# Side-chain changes in a minibinder against an N-acetyltransferase domain-containing protein

The target is an N-acetyltransferase domain-containing protein.

Target sequence: MNINLRKEQSTDYQKTEALIEQAFRNEEMSDQQEHLLVQRIRTSNAFIPELSIIAVNQQNNILGQILFSKITVENNEKTTASLALAPVSVHPDYQKQGIGSMLIKEGLEKVKAAGYPSVIVLGHADYYSRFGFKPASLWGIQAPFDVPDGAFMALELTPGALKDASGVVHYSEAFSE

Starting binder, 64 residues: RYEAIAEVSLPNDDNGAPYFAYRGDDGYYFFNPATLRFRRFDTEEDVRAHMEKLREYLEALYNR

Co-folded model of the target and the binder:
């Protein structure tokens, strides 16, 4: 099966939301809000259209998506701009084909090419370390909620980008409602 | 304050998302890492049962 990665266009939005709803259909996993979060991000100042990427097959069916959006890391002295990697969704019937890994790898390449120097993800180290992510605590970067070190990860795409970036991550208001 | 008391994570899923249960001041909470939202439960037993059902679902999904 051939999988193509491309920028999401506004004409894709309904299909992408259907993918996200299907990926998160289980009530124990999901509060049924994942596709609505994406809608809210698209209408927020945190949205970067070039960093909304979908995976499609030859029939132009959407099999996965990844979104990067603007965040800050804040302490009493300074604010450092960064990006959140969230959400990443893969169609439930196409799991274990490396689609999520392809989206992350391509997405990070596009983030770097667009000049964004770092990315932060809520995700476990066993998965994200293979993309070069390390525990955010190495830079004194903390989530706004209590999580184990192995679940809050950061990546420098420009050497030294996070050198003095300690503080607490502030997500877009789109995540609040 | 939230204290993490349980986690469900499956290596090699396509998004690496870790799901947590927390003890808070006024209840117990399930955390959805995709939306950063909390769902409240009255007892520790209830949130742990929720986490066990989630683990079973994810293992079944990953292994089919």
């Amino acid at each position: 099966m051939n999988i193509n990665l491309r920028k999401e266009q506004s004409t894709d939005y309904q299909k992408t939301e259907a993918l996200i709803e299907q990926a998160f259909r289980n009530e124990e996993m999901s509060d049924q809000q994942e596709h609505l979060l994406v809608q809210r991000i698209r209408t927020s100042n945190a949205f970067i259209p070039e960093l909304s990427i979908i995976a499609v097959n030859q029939q132009n069916n959407i099999l996965g998506q990844i979104l990067f959006s603007k965040i800050t890391v804040e302490n009493n002295e300074k604010t450092t701009a960064s990006l959140a990697l969230a959400p990443v969704s893969v169609h439930p019937d196409y799991q274990k084909q490396g689609i999520g890994s392809m989206l992350i790898k391509e997405g990070l390449e596009k983030v770097k090419a667009a000049g964004y120097p770092s990315v932060i993800v809520l995700g476990h180290a066993d998965y994200y370390s293979r993309f070069g992510f390390k525990p955010a605590s190495l830079w004194g970067i903390q989530a706004p909620f209590d999580v184990p070190d192995g679940a809050f990860m950061a990546l420098e795409l420009t050497p030294g980008a996070l050198k003095d970036a300690s503080g607490v991550v502030h997500y877009s208001e789109a995540f609040s409602e | 304050r939230y204290e993490a008391i349980a986690e469900v994570s499956l290596p090699n899923d396509d998004n690496g998302a870790p799901y947590f249960a927390y003890r808070g001041d006024d209840g117990y909470y399930f955390f959805n890492p995709a939306t950063l939202r909390f769902r409240r439960f009255d007892t520790e037993e209830d949130v742990r049962a929720h986490m066990e059902k989630l683990r079973e679902y994810l293992e079944a999904l990953y292994n089919r």

All structures and outcomes here come from computation, and none has been measured in the laboratory.

## 1. Binder Asp14 and Tyr57

Changing aspartate 14 to histidine and tyrosine 57 to lysine gives a predicted loss against the starting design, which remains the incumbent. The binder's Asp14 sits in a loop, lying against target Val90 and Gly100 and hydrogen-bonding with Lys96 and Tyr127. Its helical Tyr57 rests on target Asn26. The mutant cannot be placed reliably on the target, so neither change can be singled out.

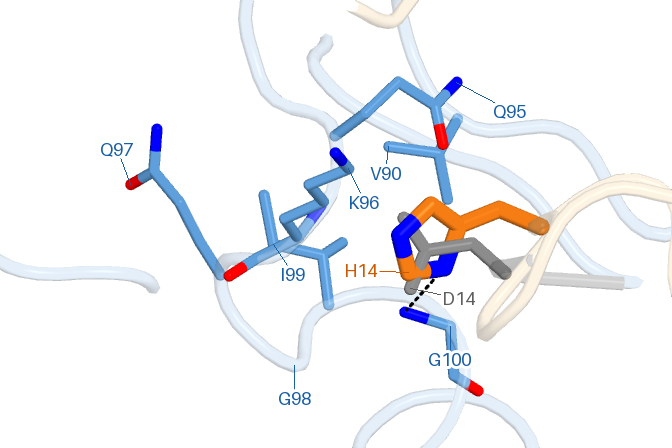
Aspartate 14 to histidine, with the old side chain gray, the new one orange, and target Val90 and Gln95 through Gly100 blue. The close-ups each come from a single predicted structure, whose polar contacts are dashed; the description keeps to bonds found in a majority of the models.

## 2. Binder Tyr19 and Tyr62

With tyrosine 19 changed to valine and tyrosine 62 to asparagine, the mutant underperforms in silico. In the incumbent, Tyr19 reaches from the second strand to target Met29, and Tyr62 lies against target Lys96 from the helix. Both replacements give up broad aromatic surface, which may matter, but the modelled complex is too uncertain to show new contacts.

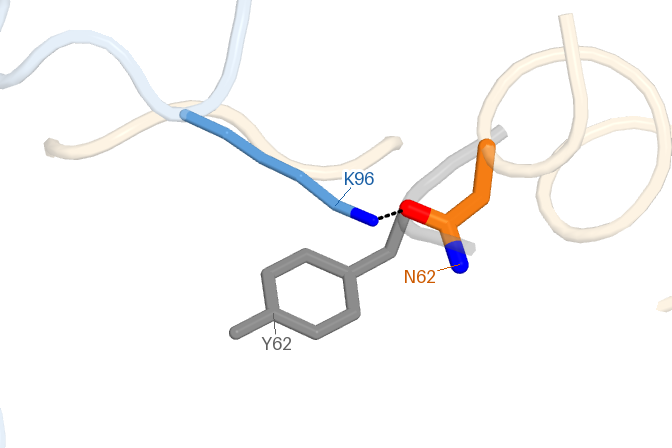
Tyrosine 62 to asparagine, beside target Lys96.

## 3. Binder Phe31 and Asn63

Phenylalanine 31 to tryptophan, together with asparagine 63 to alanine, is predicted to diminish binding. Phe31, on the third strand, meets the hydrophobic target residues Leu122 and Phe145, whereas Asn63 only grazes target Lys96. Crowding by the larger indole ring is plausible, though no dependable binding geometry emerges to confirm it.

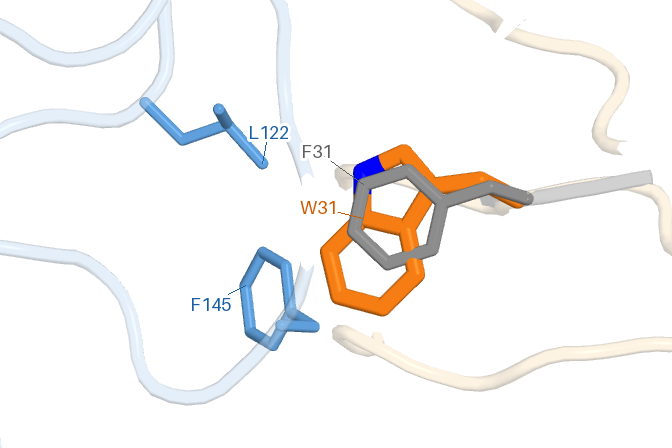
Phenylalanine 31 to tryptophan, with target Leu122 and Phe145.

## 4. Binder Pro18, Thr35 and His50

This mutant changes proline 18 to histidine, threonine 35 to lysine and histidine 50 to asparagine. Predicted affinity decreases, and the starting design stays.

Lys35 replaces threonine's hydrogen bond to target Asp31 with a salt bridge, but other contacts erode. His18 keeps target Gly123 and picks up His124 while leaving Leu122 and Ala151. Asn50 lacks histidine's hydrogen bond to the target Glu28 backbone. The binder's Asn15, Tyr19 and Asn32 also lose contacts, and the new charge pair apparently cannot compensate.

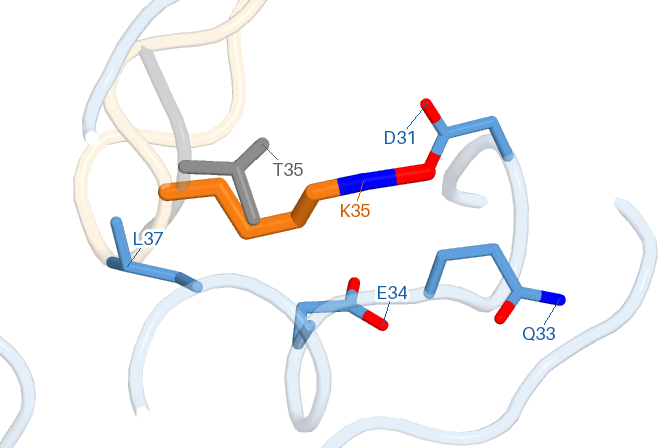
Threonine 35 to lysine, with target Asp31, Gln33, Glu34 and Leu37.

## 5. Binder Phe31 and Ala34

Phenylalanine 31 to leucine and alanine 34 to glutamate bring a large predicted gain, making this mutant the incumbent.

Leu31 keeps target Phe145 but releases Leu122. In the nearby loop, alanine touched only target Phe24. The longer glutamate also reaches Pro87 and the target's own Glu34, and hydrogen-bonds to the Val88 backbone, where an amide NH can suit a carboxylate. Binder Thr35 loses its bond to target Asp31. The gain could reflect glutamate's reach, an easier fit for leucine, or both.

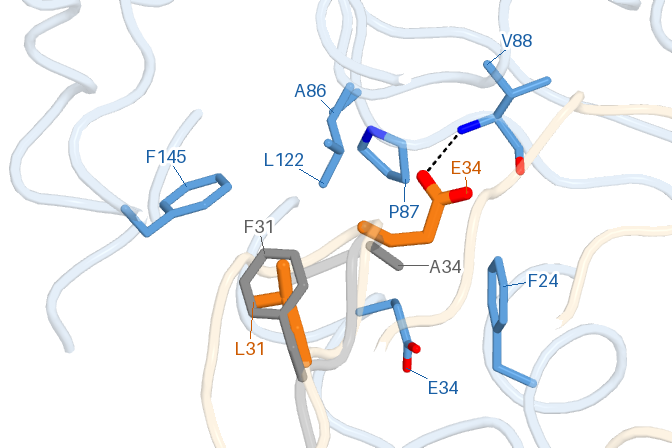
Alanine 34 to glutamate and phenylalanine 31 to leucine, with target Phe24, Glu34, Ala86, Pro87, Val88, Leu122 and Phe145.

## 6. Binder Leu31 and Tyr62

A large predicted loss follows when leucine 31 changes to tyrosine and tyrosine 62 to tryptophan. Tyr31 regains target Leu122, yet the binder's Glu34 loses its bond to target Val88. Trp62 stays on target Lys96 but lacks tyrosine's packing and hydrogen bond with Gln95. Binder Phe20 and Leu61 shed contacts too, suggesting that the added bulk unsettles the fit. Leu31 and Tyr62 are retained.

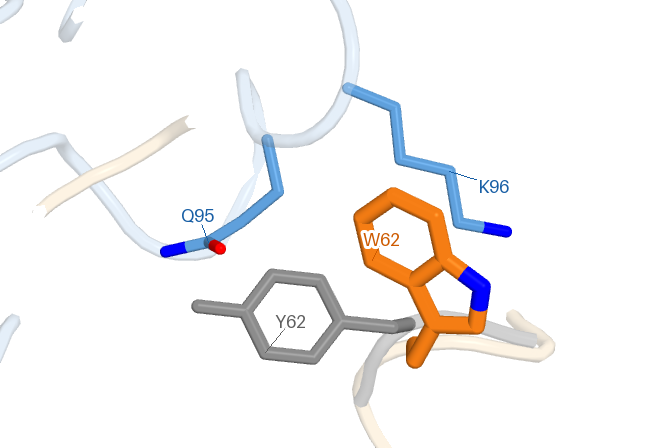
Tyrosine 62 to tryptophan, near target Gln95 and Lys96.

## 7. Binder Asn15 and Pro18

The mutant carrying asparagine 15 to threonine and proline 18 to valine outperforms the incumbent in silico and replaces it.

Thr15 gives up asparagine's hydrogen bond to the target Val88 backbone but packs along Val88, Ser89 and Val90, keeping its own backbone bond to Tyr128. Its methyl group may suit this valine-rich strand. In the same loop, Val18 lies on target Gly123 and His124. His18 did so in a mutant that fared worse, so that contact alone does not explain the gain.

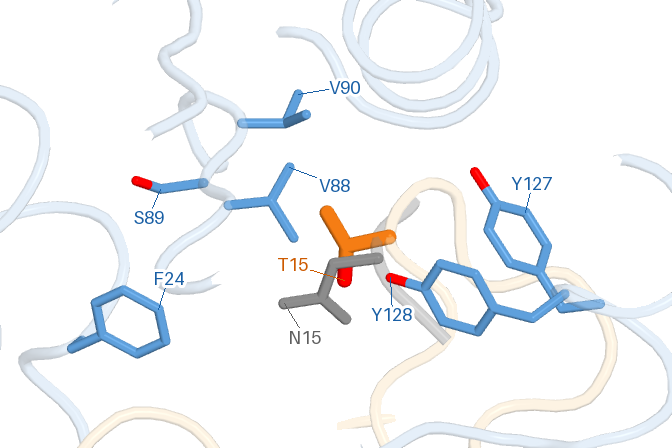
Asparagine 15 to threonine, with target Phe24, Val88, Ser89, Val90, Tyr127 and Tyr128.

## 8. Binder Glu7 and Leu36

Changing glutamate 7 to alanine and leucine 36 to alanine sharply decreases predicted affinity, and both changes are dropped. Leu36, on the fourth strand, nestles among target Phe145, Tyr171 and Phe175, while alanine reaches only Phe145. Glu7 merely brushed target His124, although binder Ser9 now loses its hydrogen bond to that residue. Underfilling the aromatic cluster seems the likelier cause.

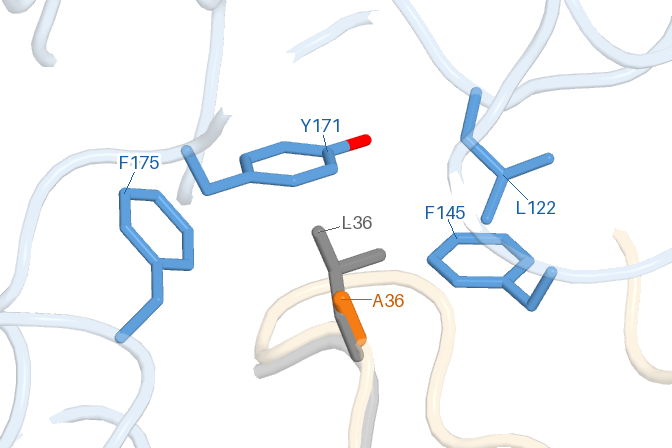
Leucine 36 to alanine, among target Leu122, Phe145, Tyr171 and Phe175.

## 9. Binder Tyr2, Leu10 and Tyr22

Tyrosine 2 to lysine, leucine 10 to histidine and tyrosine 22 to methionine are together predicted to boost binding. All three pass into the new incumbent.

On the second strand, Met22 trades tyrosine's hydrogen bond to the target Asp146 backbone for added packing on Pro148. Lys2 touches Asp146 just as tyrosine did, and position 10 has no persistent target contact before or after. Elsewhere, binder Asp14 gains contacts with target Gly100 and Ser101, and Leu31 shifts from target Phe145 to Leu122. No single change clearly accounts for the gain.

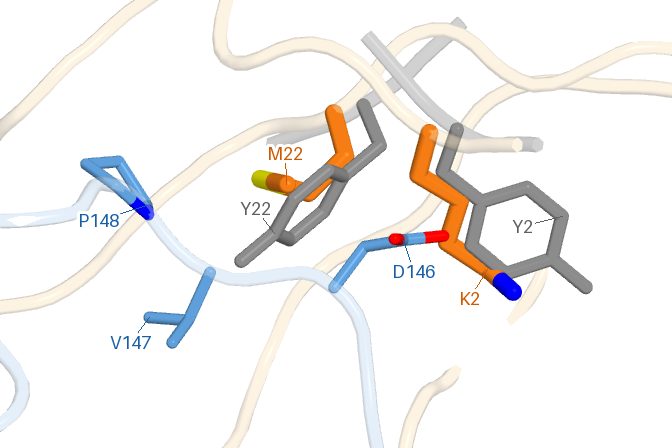
Tyrosine 22 to methionine and tyrosine 2 to lysine, with target Asp146, Val147 and Pro148.

## 10. Binder Lys2, Glu34 and Leu61

Predicted affinity holds level with lysine 2 changed to leucine, glutamate 34 to alanine and leucine 61 to arginine, so the incumbent stands.

Leu2 preserves the backbone bond to target Asp146, which needs no particular side chain. Ala34 retreats to target Phe24 alone. On the helix, Arg61 exchanges packing on target Pro92 and Gln95 for hydrogen bonds to the Ala23 and Val90 backbones. These may offset the missing glutamate, or glutamate may matter less than its contacts suggest.

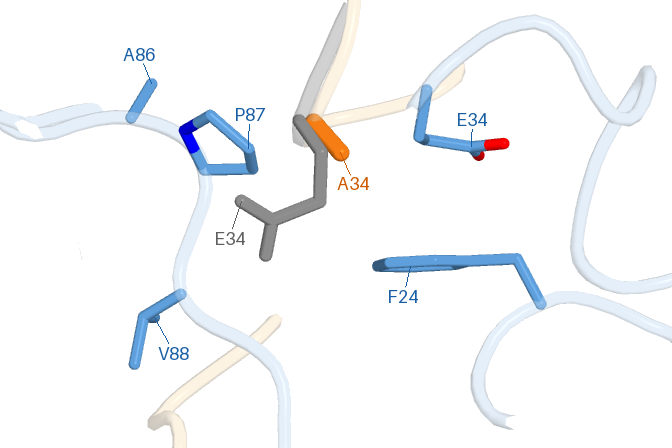
Glutamate 34 to alanine, with target Phe24, Glu34, Ala86, Pro87 and Val88.

## 11. Binder Arg1 and Phe30

Arginine 1 to lysine with phenylalanine 30 to tyrosine performs on a par with the incumbent in silico and is not adopted. Either basic residue only skims target Asp146. On the third strand, Tyr30 keeps the ring against target Met29 and adds a hydrogen bond to its backbone. That bond may only repay the cost of taking the hydroxyl out of water.

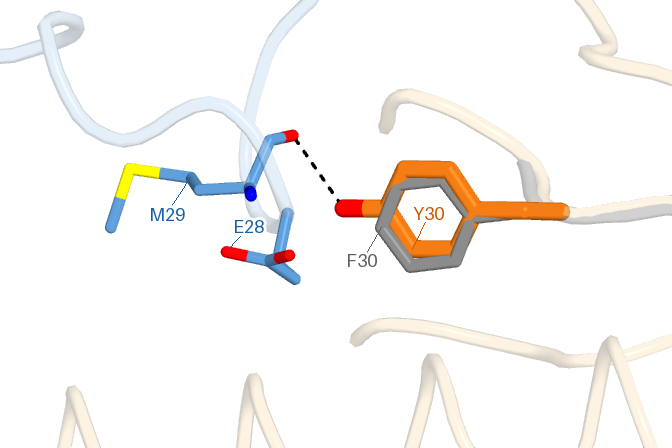
Phenylalanine 30 to tyrosine, beside target Glu28 and Met29.

## 12. Binder Gly16 and Leu36

Glycine 16 to proline plus leucine 36 to methionine is predicted to diminish binding greatly, leaving the incumbent in place.

Met36 touches the same hydrophobic target residues as leucine. Pro16 keeps the backbone bond to target His124 and adds packing on Tyr127 and Tyr128, while the binder's N-terminus rearranges around target Asp146. These contacts do not explain so large a loss. Proline may strain a loop that needs glycine's freedom, or flexible methionine may fit less snugly.

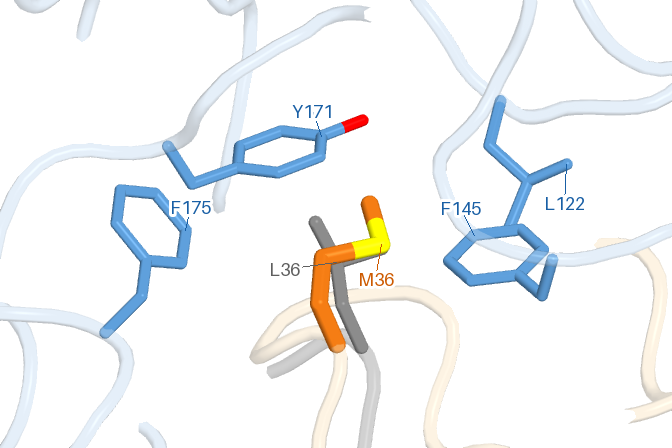
Leucine 36 to methionine, with target Leu122, Phe145, Tyr171 and Phe175.

## 13. Binder Asn12 and Asn63

Neither a gain nor a loss is predicted for asparagine 12 to glutamate with asparagine 63 to serine, and the incumbent is kept. Loop residue Glu12 lies against target Lys96 as asparagine did, forming no salt bridge despite the opposite charges. Ser63 remains at the fringe of the same lysine. Both positions appear tolerant of these polar replacements.

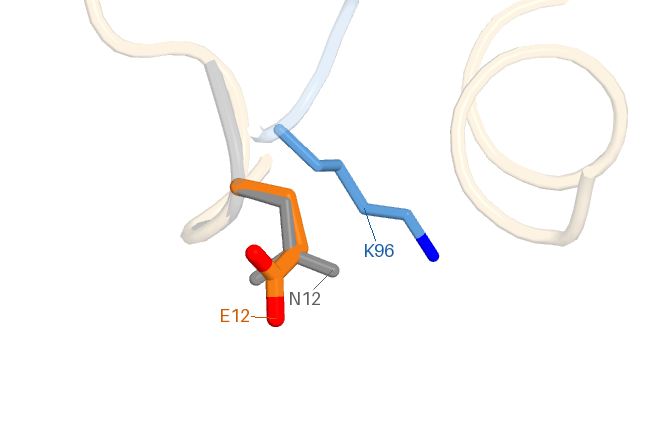
Asparagine 12 to glutamate, next to target Lys96.

## 14. Binder Lys2 and Met22

Changing lysine 2 to arginine and methionine 22 to tyrosine leaves predicted affinity about the same, so neither is carried forward. Arg2 repeats lysine's contacts with target Asp146. Tyr22 recovers its hydrogen bond to the Asp146 backbone but gives up target Pro148. The exchange looks even, which argues against crediting methionine alone for the gain in mutant 9.

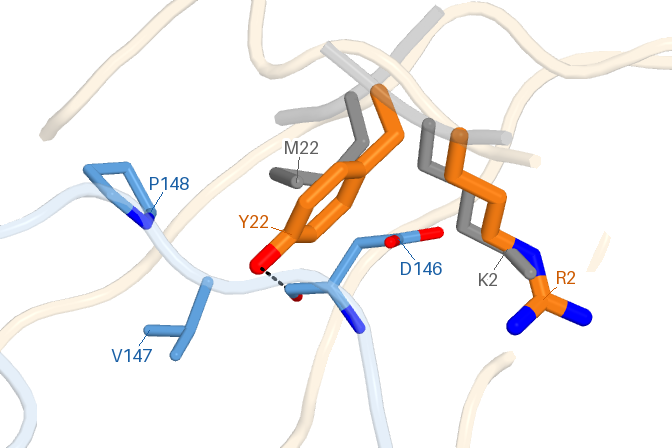
Methionine 22 to tyrosine and lysine 2 to arginine, with target Asp146, Val147 and Pro148.

## 15. Binder Asn12 and Asn32

With asparagine 12 changed to aspartate and asparagine 32 to arginine, the mutant underperforms in silico and is set aside.

Asp12 still rests on target Lys96. On the third strand, Asn32 hydrogen-bonds to target Asp31 and Glu34. Arginine instead forms salt bridges with target Glu27 and Glu34 and packs on Phe24, while binder Ala4 loses target Pro148. Since glutamate was tolerated at position 12, arginine is the likelier culprit, perhaps because it is costly to immobilize and desolvate.

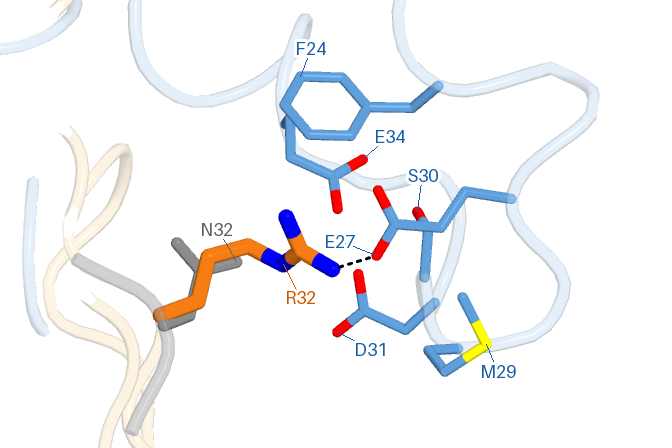
Asparagine 32 to arginine, with target Phe24, Glu27, Met29, Ser30, Asp31 and Glu34.

## 16. Binder Glu7 and Asp14

Glutamate 7 to glycine and aspartate 14 to proline make no appreciable difference to predicted binding, and the incumbent remains.

Gly7 forfeits only a marginal contact with target His124, which supports attributing the loss in mutant 8 to Ala36. Pro14 abandons aspartate's hydrogen bonds to the target backbone from Gly98 through Ser101, but packs on Val90 and keeps the backbone bond to Tyr127. Packing and loop rigidity may make up for the polar network.

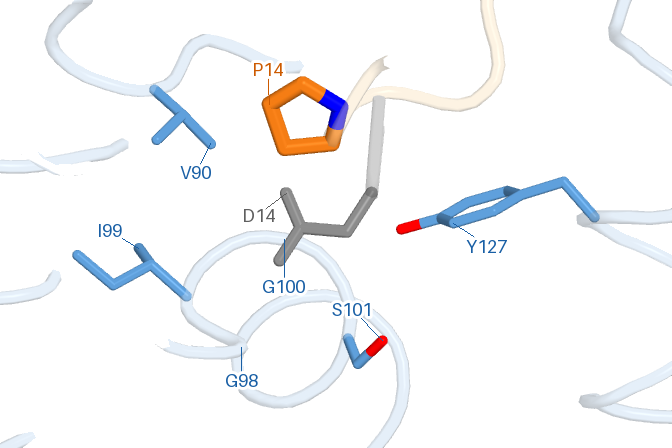
Aspartate 14 to proline, with target Val90, Gly98 through Ser101, and Tyr127.

## What the target wants

The best design is mutant 9, which far outperforms the starting binder in silico and has a confidently modelled interface. It carries Lys2, His10, Thr15, Val18, Met22, Leu31 and Glu34.

Final sequence: RKEAIAEVSHPNDDTGAVYFAMRGDDGYYFLNPETLRFRRFDTEEDVRAHMEKLREYLEALYNR

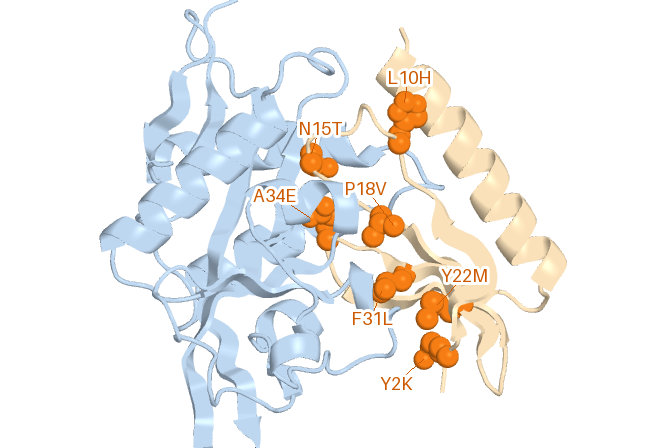
The whole final complex, with the target pale blue, the binder pale orange and side chains that differ from the start as orange spheres.

Because changes always came in groups, preferences at single positions are inferences. The predictions favor leucine at binder positions 31 and 36, facing the hydrophobic surface of target Leu122, Phe145, Val147, Tyr171 and Phe175. They also favor compact residues in the loop that meets target Val88, His124, Tyr127 and Tyr128: aspartate or proline at 14, threonine at 15, glycine at 16 and valine at 18.

Toward the target's acidic Asp31 and Glu34, the predictions favor the binder's short, neutral Asn32 and Thr35. Binder Glu34 adds reach to the target Val88 backbone but is not shown to be essential. Aromatic binder residues at 19 and 30 cover target Met29, and Tyr62 lies against target Gln95. Binder positions 1, 2, 7, 12, 22 and 63 allow some variety.

The predictions argue against enlarged aromatics at binder position 31, shrinking Leu36, pairing Pro16 with Met36, replacing Tyr62, and introducing long basic side chains at 32 or 35 merely to gain salt bridges.